Changing a nanobody against a DUF4258 protein

The target is a DUF4258 domain-containing protein from Candidatus Methanofastidiosa, possibly a single domain of it: MMKEALSYKGNRIRLTEERWVHITSSHPEMVFLVDEVLNTIEHPDKVVNGDFGESISIKKIKGQEGKYMIVPYKDEVDGFIITAYITKKLREREILWEARK

The starting nanobody, numbered sequentially rather than by an antibody scheme, is: QVQLQESGGGLVQTGGSLRLSCKASGRTSGILVMAWSRQAPGKQREFVASIYSKDGKTYYSGSVKGRFTVSRDNAKETVYLQMNDLKPEDSAVYYCAAFTIIPSGGRRDFTLYWGRGTQVTVSS

Every structure here is a computer prediction, and every outcome comes from comparing predicted interfaces, with nothing measured.

Does R108I strengthen the nanobody's predicted hold on the target? Yes, it does. Arg108, in the binder's CDR3 loop, forms a salt bridge with the target's Glu17, whereas isoleucine packs against the target's Lys3, whose long side chain offers some nonpolar surface. The binder's Phe99 also shifts from Val31 to Val34 of the target, and its Gln44 picks up Gln64. The salt bridge is evidently dispensable, perhaps because the loop settles better without it. This variant becomes the reference, the best design so far, on which further substitutions are made.

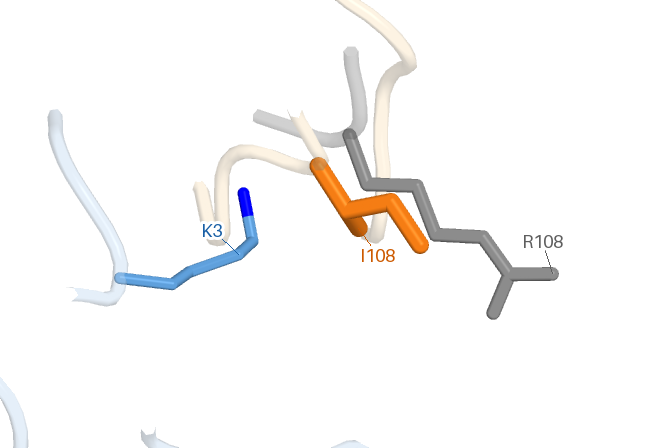
R108I beside the target's Lys3, with the old binder laid onto the new pose, the old side chain gray, the new one orange and target residues blue. Only one of the repeated predictions is pictured each time, with dashes for its possible hydrogen bonds; the text goes by what most predictions agree on, which may be fewer bonds.

How does Y52D affect predicted binding? It impairs it badly, leaving no reliable model of the complex. In the reference, Tyr52 of CDR2 rests on the target's Val21 and hydrogen bonds to Thr24, both helical residues. Aspartate probably lacks the reach for that bond, and it offers a charge where an aromatic ring met a nonpolar side chain. Tyr52 stays.

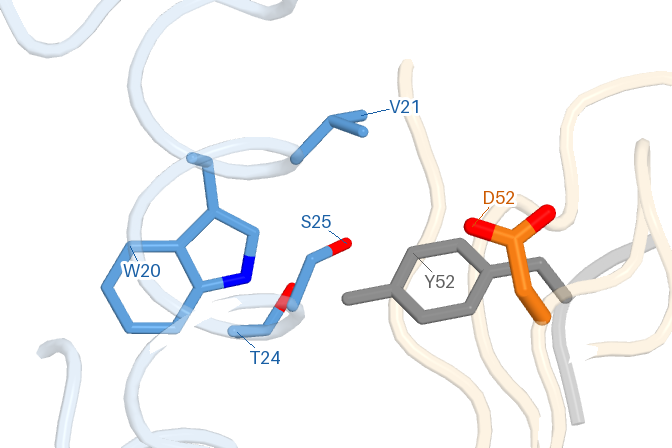
Y52D with the target's Trp20, Val21, Thr24 and Ser25.

Is the Y52G/Y59F/R107Y/D109S variant expected to bind less well than the reference? Yes, far less well, and it cannot be placed on the target with confidence. In CDR2 it removes the Tyr52 side chain and takes the hydroxyl off Tyr59, which lies against the target's Ser25 and Pro28. In CDR3 it replaces Arg107 and Asp109, which touch the target's Met2 and Met1 respectively. Losing Tyr52 is a plausible cause, given the aspartate result, but the other substitutions could contribute. None is kept.

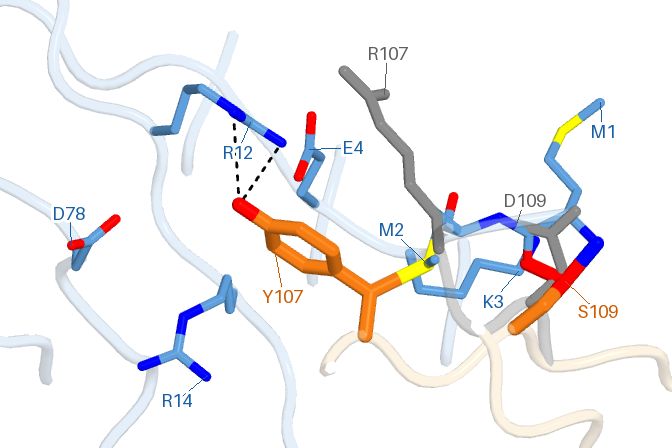
R107Y and D109S near target residues including Met1, Met2, Lys3 and Glu4.

Does Y59W/F99Y/I101L/F110A favor or disfavor binding in the model? It strongly disfavors it, and no dependable pose emerges. All the replaced residues touch the target: Tyr59 at Ser25 and Pro28, Phe99 at Trp20 and Val34, Ile101 at Glu17, and Phe110 across Lys3, Leu15, Glu17 and Trp20. Cutting Phe110 down to a methyl group would be expected to leave a hydrophobic gap, though this variant cannot separate that from the other changes. The reference stands.

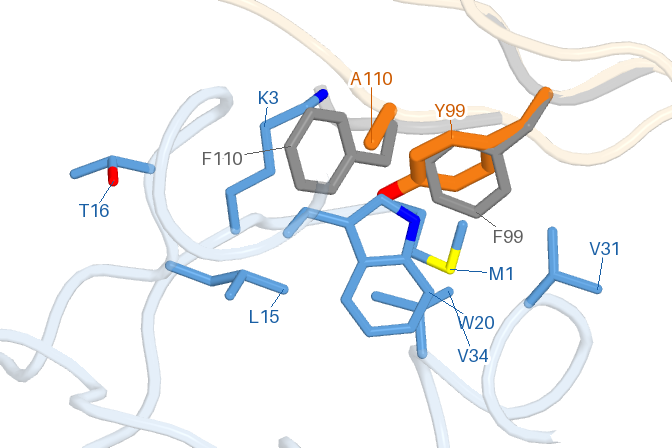
F99Y and F110A, laid onto the earlier design's pose, with target residues including Lys3, Leu15, Trp20 and Val34.

Is the I108A variant predicted to be a stronger binder than the reference, or a weaker one? Neither, as the two come out about level. Alanine only grazes the target's Lys3, and the binder's Gln44 loses Gln64, while its Tyr52 adds packing and a backbone hydrogen bond at Thr24. Since so small a side chain suffices, the earlier gain may owe more to removing arginine than to adding isoleucine. Ile108 is retained.

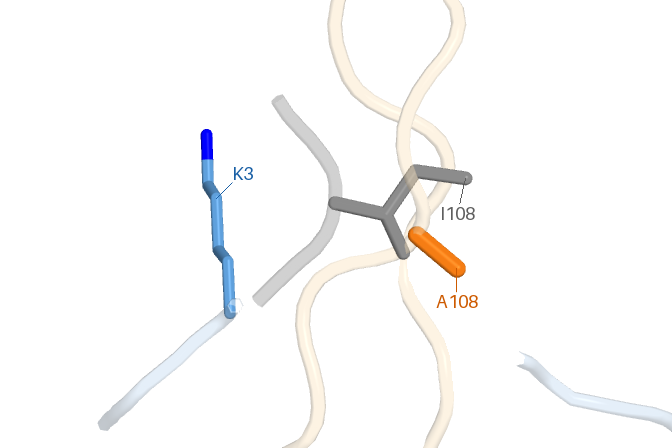
I108A beside the target's Lys3.

Does L112S tighten the modelled grip on the target? No, the grip gets weaker and the pose becomes uncertain. Leu112 in CDR3 packs against the target's Phe32, a loop residue that the starting binder also meets with Ala35, Ser37, Phe47, Ala97 and Trp114. A small, polar serine probably leaves part of that ring poorly covered, so leucine stays.

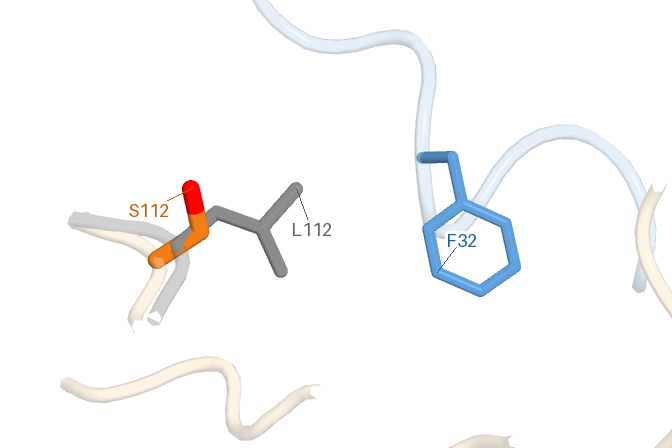
L112S beside the target's Phe32.

What does F110W do to predicted binding? It leaves it essentially unchanged. Like phenylalanine, tryptophan packs on the target's strand residues Lys3 and Leu15, but it gives up Glu17 and Trp20 and reaches Val34. The site seems able to take a larger aromatic ring, with one set of contacts traded for another. The reference keeps Phe110.

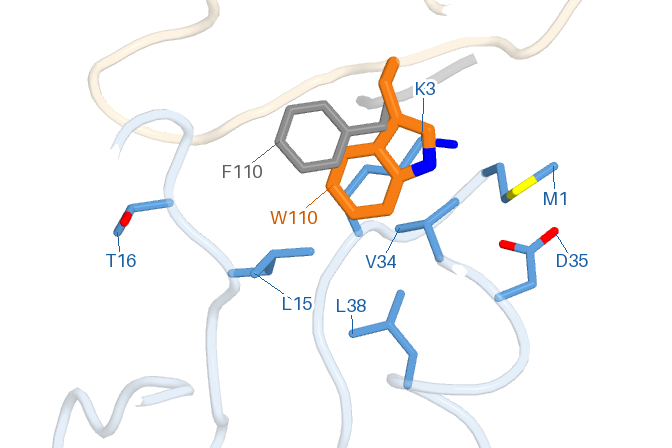
F110W among target residues including Lys3, Leu15 and Val34.

Does the F110I/T111D variant bind less well than the reference in the prediction? Yes, much less well, with no trustworthy pose. Branched isoleucine may be unable to span the target surface from Lys3 and Leu15 to Trp20 as a flat ring does. Thr111 has no stable target contact, but a new charge there could disturb CDR3, so the blame cannot be assigned. Both substitutions are dropped.

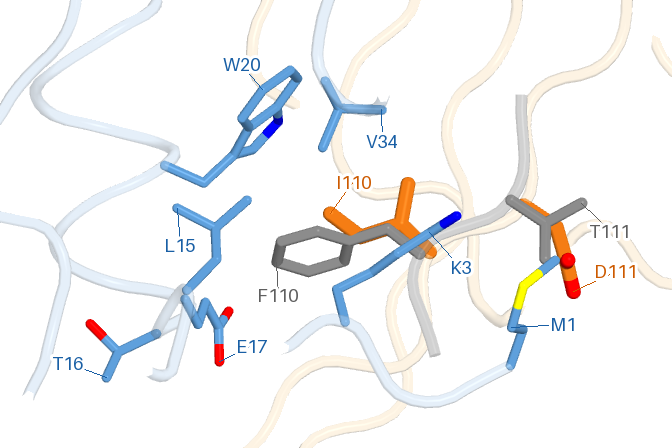
F110I/T111D with target residues including Lys3, Leu15, Glu17 and Trp20.

Is F99G computed to favor binding or disfavor it? Neither, it seems. Glycine abandons Phe99's packing on the target's Trp20 and Val34, but other parts of CDR3 move in. Ile108 makes a backbone-to-backbone hydrogen bond with the target's Lys3 and packs on Thr16, while Asp109 meets Met2. These gains may offset the missing ring, a reminder that a residue can sit in the interface without being essential. Phe99 remains in the reference.

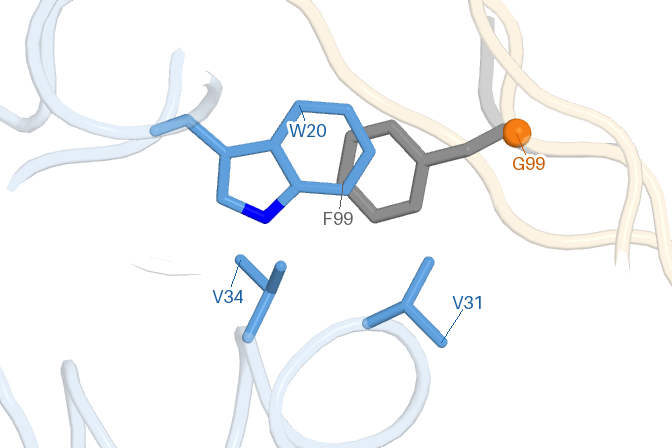
F99G with the target's Trp20, Val31 and Val34.

Which better describes the P103R variant in the model, a stronger binder or a weaker one? A stronger binder. Pro103 in CDR3 has no lasting contact with the target, whereas arginine forms a salt bridge with Glu17. This is the same glutamate that Arg108 once paired with, which suggests that where a charge sits in the loop matters. Removing proline may also free the backbone. The variant is the new reference.

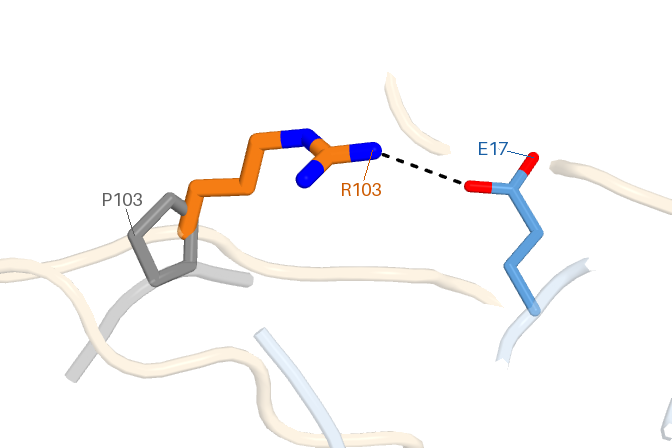
P103R beside the target's Glu17.

Does I101V/R107S strengthen the predicted interaction? Yes, it strengthens it. Val101 packs on the target's Glu17 just as isoleucine did. Arg107 has no persistent contact in the current reference, and the serine replacing it only brushes the target's Lys3, which the binder's Phe110 no longer touches. Removing a positive charge near that lysine might help, but the contacts give no clear explanation and neither substitution is tested alone. Both carry forward into the reference.

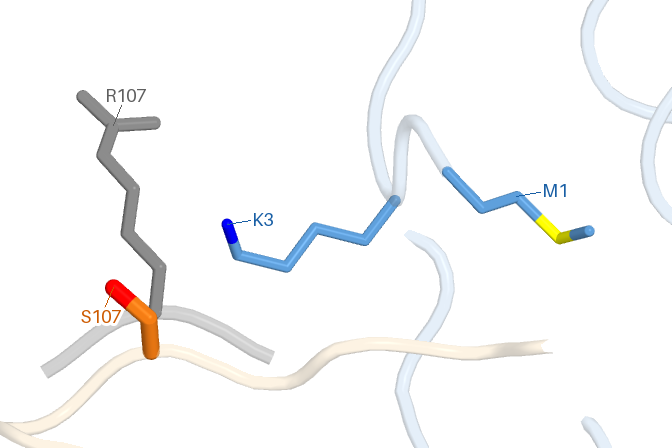
R107S near the target's Met1 and Lys3.

How does modelled binding respond to F99L? It hardly moves. Leucine keeps the contact with the target's Trp20 but loses Val34. Meanwhile the binder's Phe110 gains packing on both Trp20 and Val34, and Ser107 settles against Lys3. As with glycine, other CDR3 residues appear to compensate for a smaller side chain at 99. The reference is unchanged.

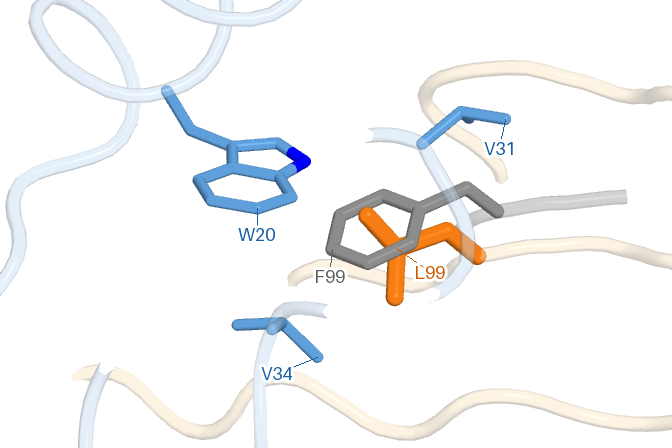
F99L with the target's Trp20, Val31 and Val34.

Is the G30D variant predicted to bind less well than the reference? No, about as well. Position 30 lies in CDR1, and neither glycine nor aspartate makes a consistent contact with the target, so the added charge has no evident partner to attract or repel. The variant is not adopted.

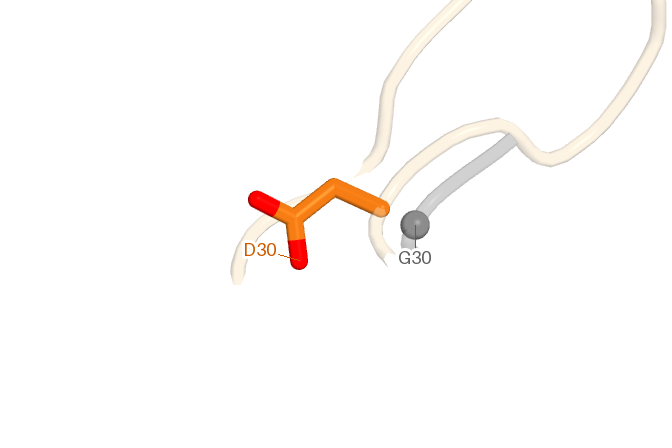
G30D, with no target residue close enough to draw.

Does G30D/F99L/T100L/G106N favor or disfavor predicted binding? It favors it. Asp30 and Leu100, like the residues they replace, have no stable target contact. Leu99 only skims the target's Trp20, Val31 and Val34, and Asn106 lightly touches Met1. The clearest gain is at the binder's unchanged Ile108, which now packs on Met1 and Met2 and forms a backbone-to-backbone hydrogen bond with Met2. CDR3 may therefore be better shaped to meet the target's N terminus. G30D and F99L each made little difference alone, which points to T100L, G106N or the combination. The whole set enters the reference.

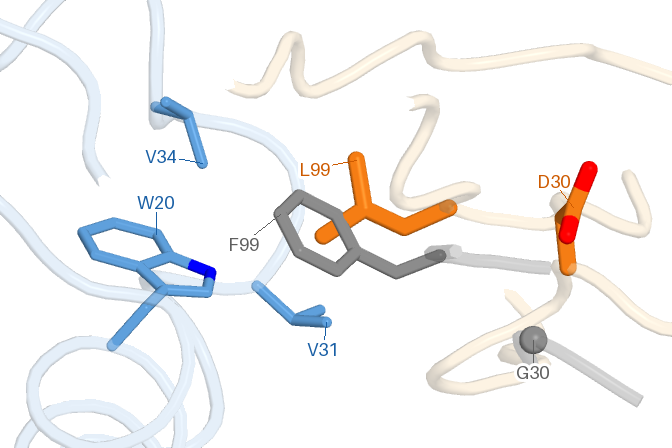
G30D and F99L, with the target's Trp20, Val31 and Val34.

Does T58A make for a stronger or a weaker binder in the prediction? Neither, it is roughly equivalent. Although it sits next to Tyr59 in CDR2, Thr58 does not steadily engage the target, and neither does alanine. Threonine stays.

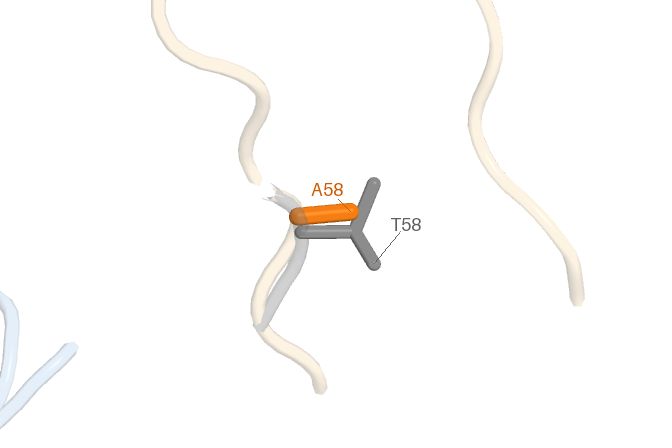
T58A, with no target residue near enough to show.

Does L32H/A35P/R103K/N106G strengthen the computed hold on the target? No, it gets far weaker. In CDR1, Leu32 packs on the target's Glu17 and Val21, while histidine keeps only Val21. Pro35 adds the target's Val31 to alanine's contact with Phe32, but proline may strain the binder's backbone. In CDR3, Lys103 forms a salt bridge with Glu17, whereas the reference's Arg103 now lies against Met1, and Gly106 loses asparagine's light touch on Met1.

Elsewhere, the binder's Tyr52 loses Val21, Ala97 loses Phe32 and Ile108 loses Met1, although Asp109 picks up that methionine. No single substitution can be blamed, but a new salt bridge evidently does not rescue a variant with so much disturbed packing. It is set aside.

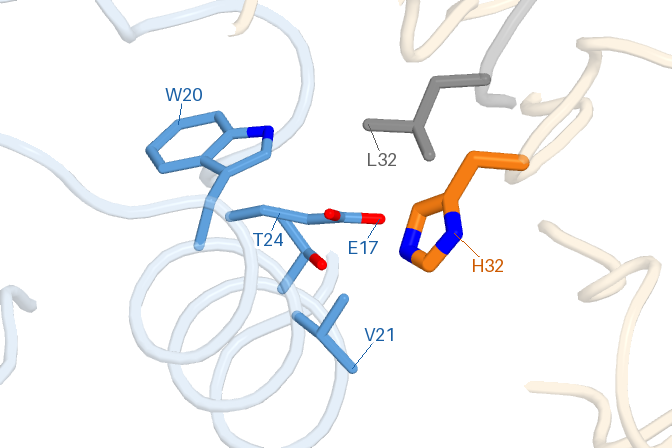
L32H with the target's Glu17, Trp20, Val21 and Thr24.

What is the predicted effect of R103L/N106F? Binding is impaired. Arg103 and Asn106 both reach the target's Met1, the latter only just, and neither hydrophobic replacement finds a steady contact. The binder's Ile108 also loses its packing on Met1 and Met2 and its backbone hydrogen bond. One or both of the replaced residues may help hold the loop against the N terminus. The reference keeps them.

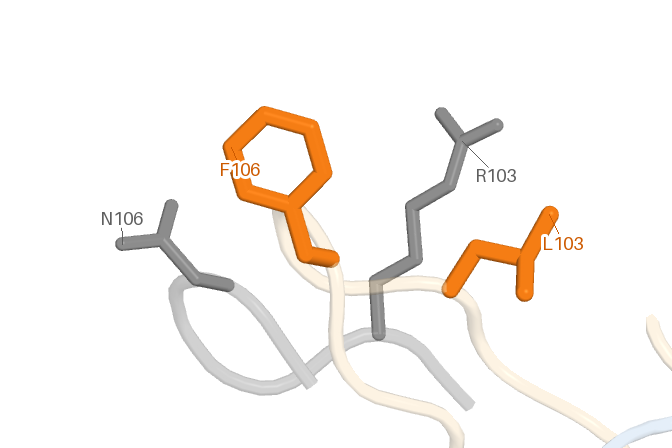
R103L/N106F, with the old binder laid onto the new pose and no target residue close enough to draw.

The best design overall carries G30D/F99L/T100L/I101V/P103R/G106N/R107S/R108I. It is predicted to bind far better than the starting nanobody, with a confidently modelled interface, and its sequence is: QVQLQESGGGLVQTGGSLRLSCKASGRTSDILVMAWSRQAPGKQREFVASIYSKDGKTYYSGSVKGRFTVSRDNAKETVYLQMNDLKPEDSAVYYCAALLVIRSGNSIDFTLYWGRGTQVTVSS

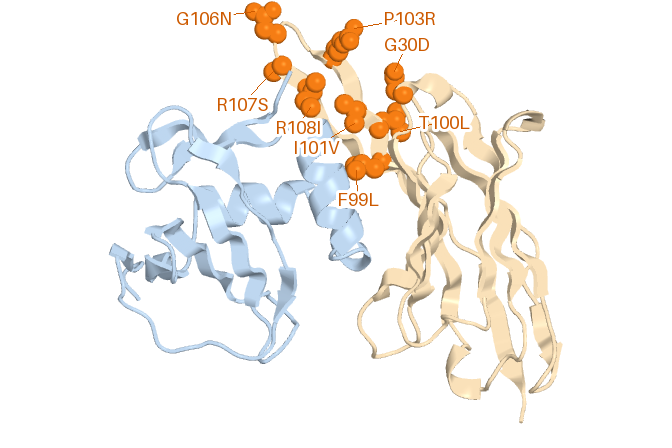
The whole final complex, with the target pale blue, the binder pale orange and side chains that differ from the start as orange spheres.

Against this target, the predictions favor a largely nonpolar surface around Phe32, supplied by the binder's Ala35, Ser37, Phe47, Ala97, Leu112 and Trp114. They favor tyrosine at binder position 52, to pack on Val21 and hydrogen bond to Thr24, with Tyr59 lying over Ser25 and Pro28, though that residue is never changed alone. At 110 they favor an aromatic ring, phenylalanine or tryptophan, over the target's Lys3, Leu15 and Val34.

The rest of CDR3 does best in the models when it lies along the target's N terminus, with Arg103 on Met1, the backbone of Ile108 bonded to Met2, and Asp109 in a salt bridge with Lys3. Position 108 suits isoleucine or alanine better than arginine, while 30, 58 and 99 tolerate the single changes tried. The predictions argue against aspartate at 52 and serine at 112 and, less certainly because other substitutions came along, against a nonaromatic residue at 110, the Leu32 and Ala35 replacements, and hydrophobic residues at 103 and 106 together. A salt bridge to the target's Glu17 can accompany a predicted gain, but it does not appear worth sacrificing packing to get one.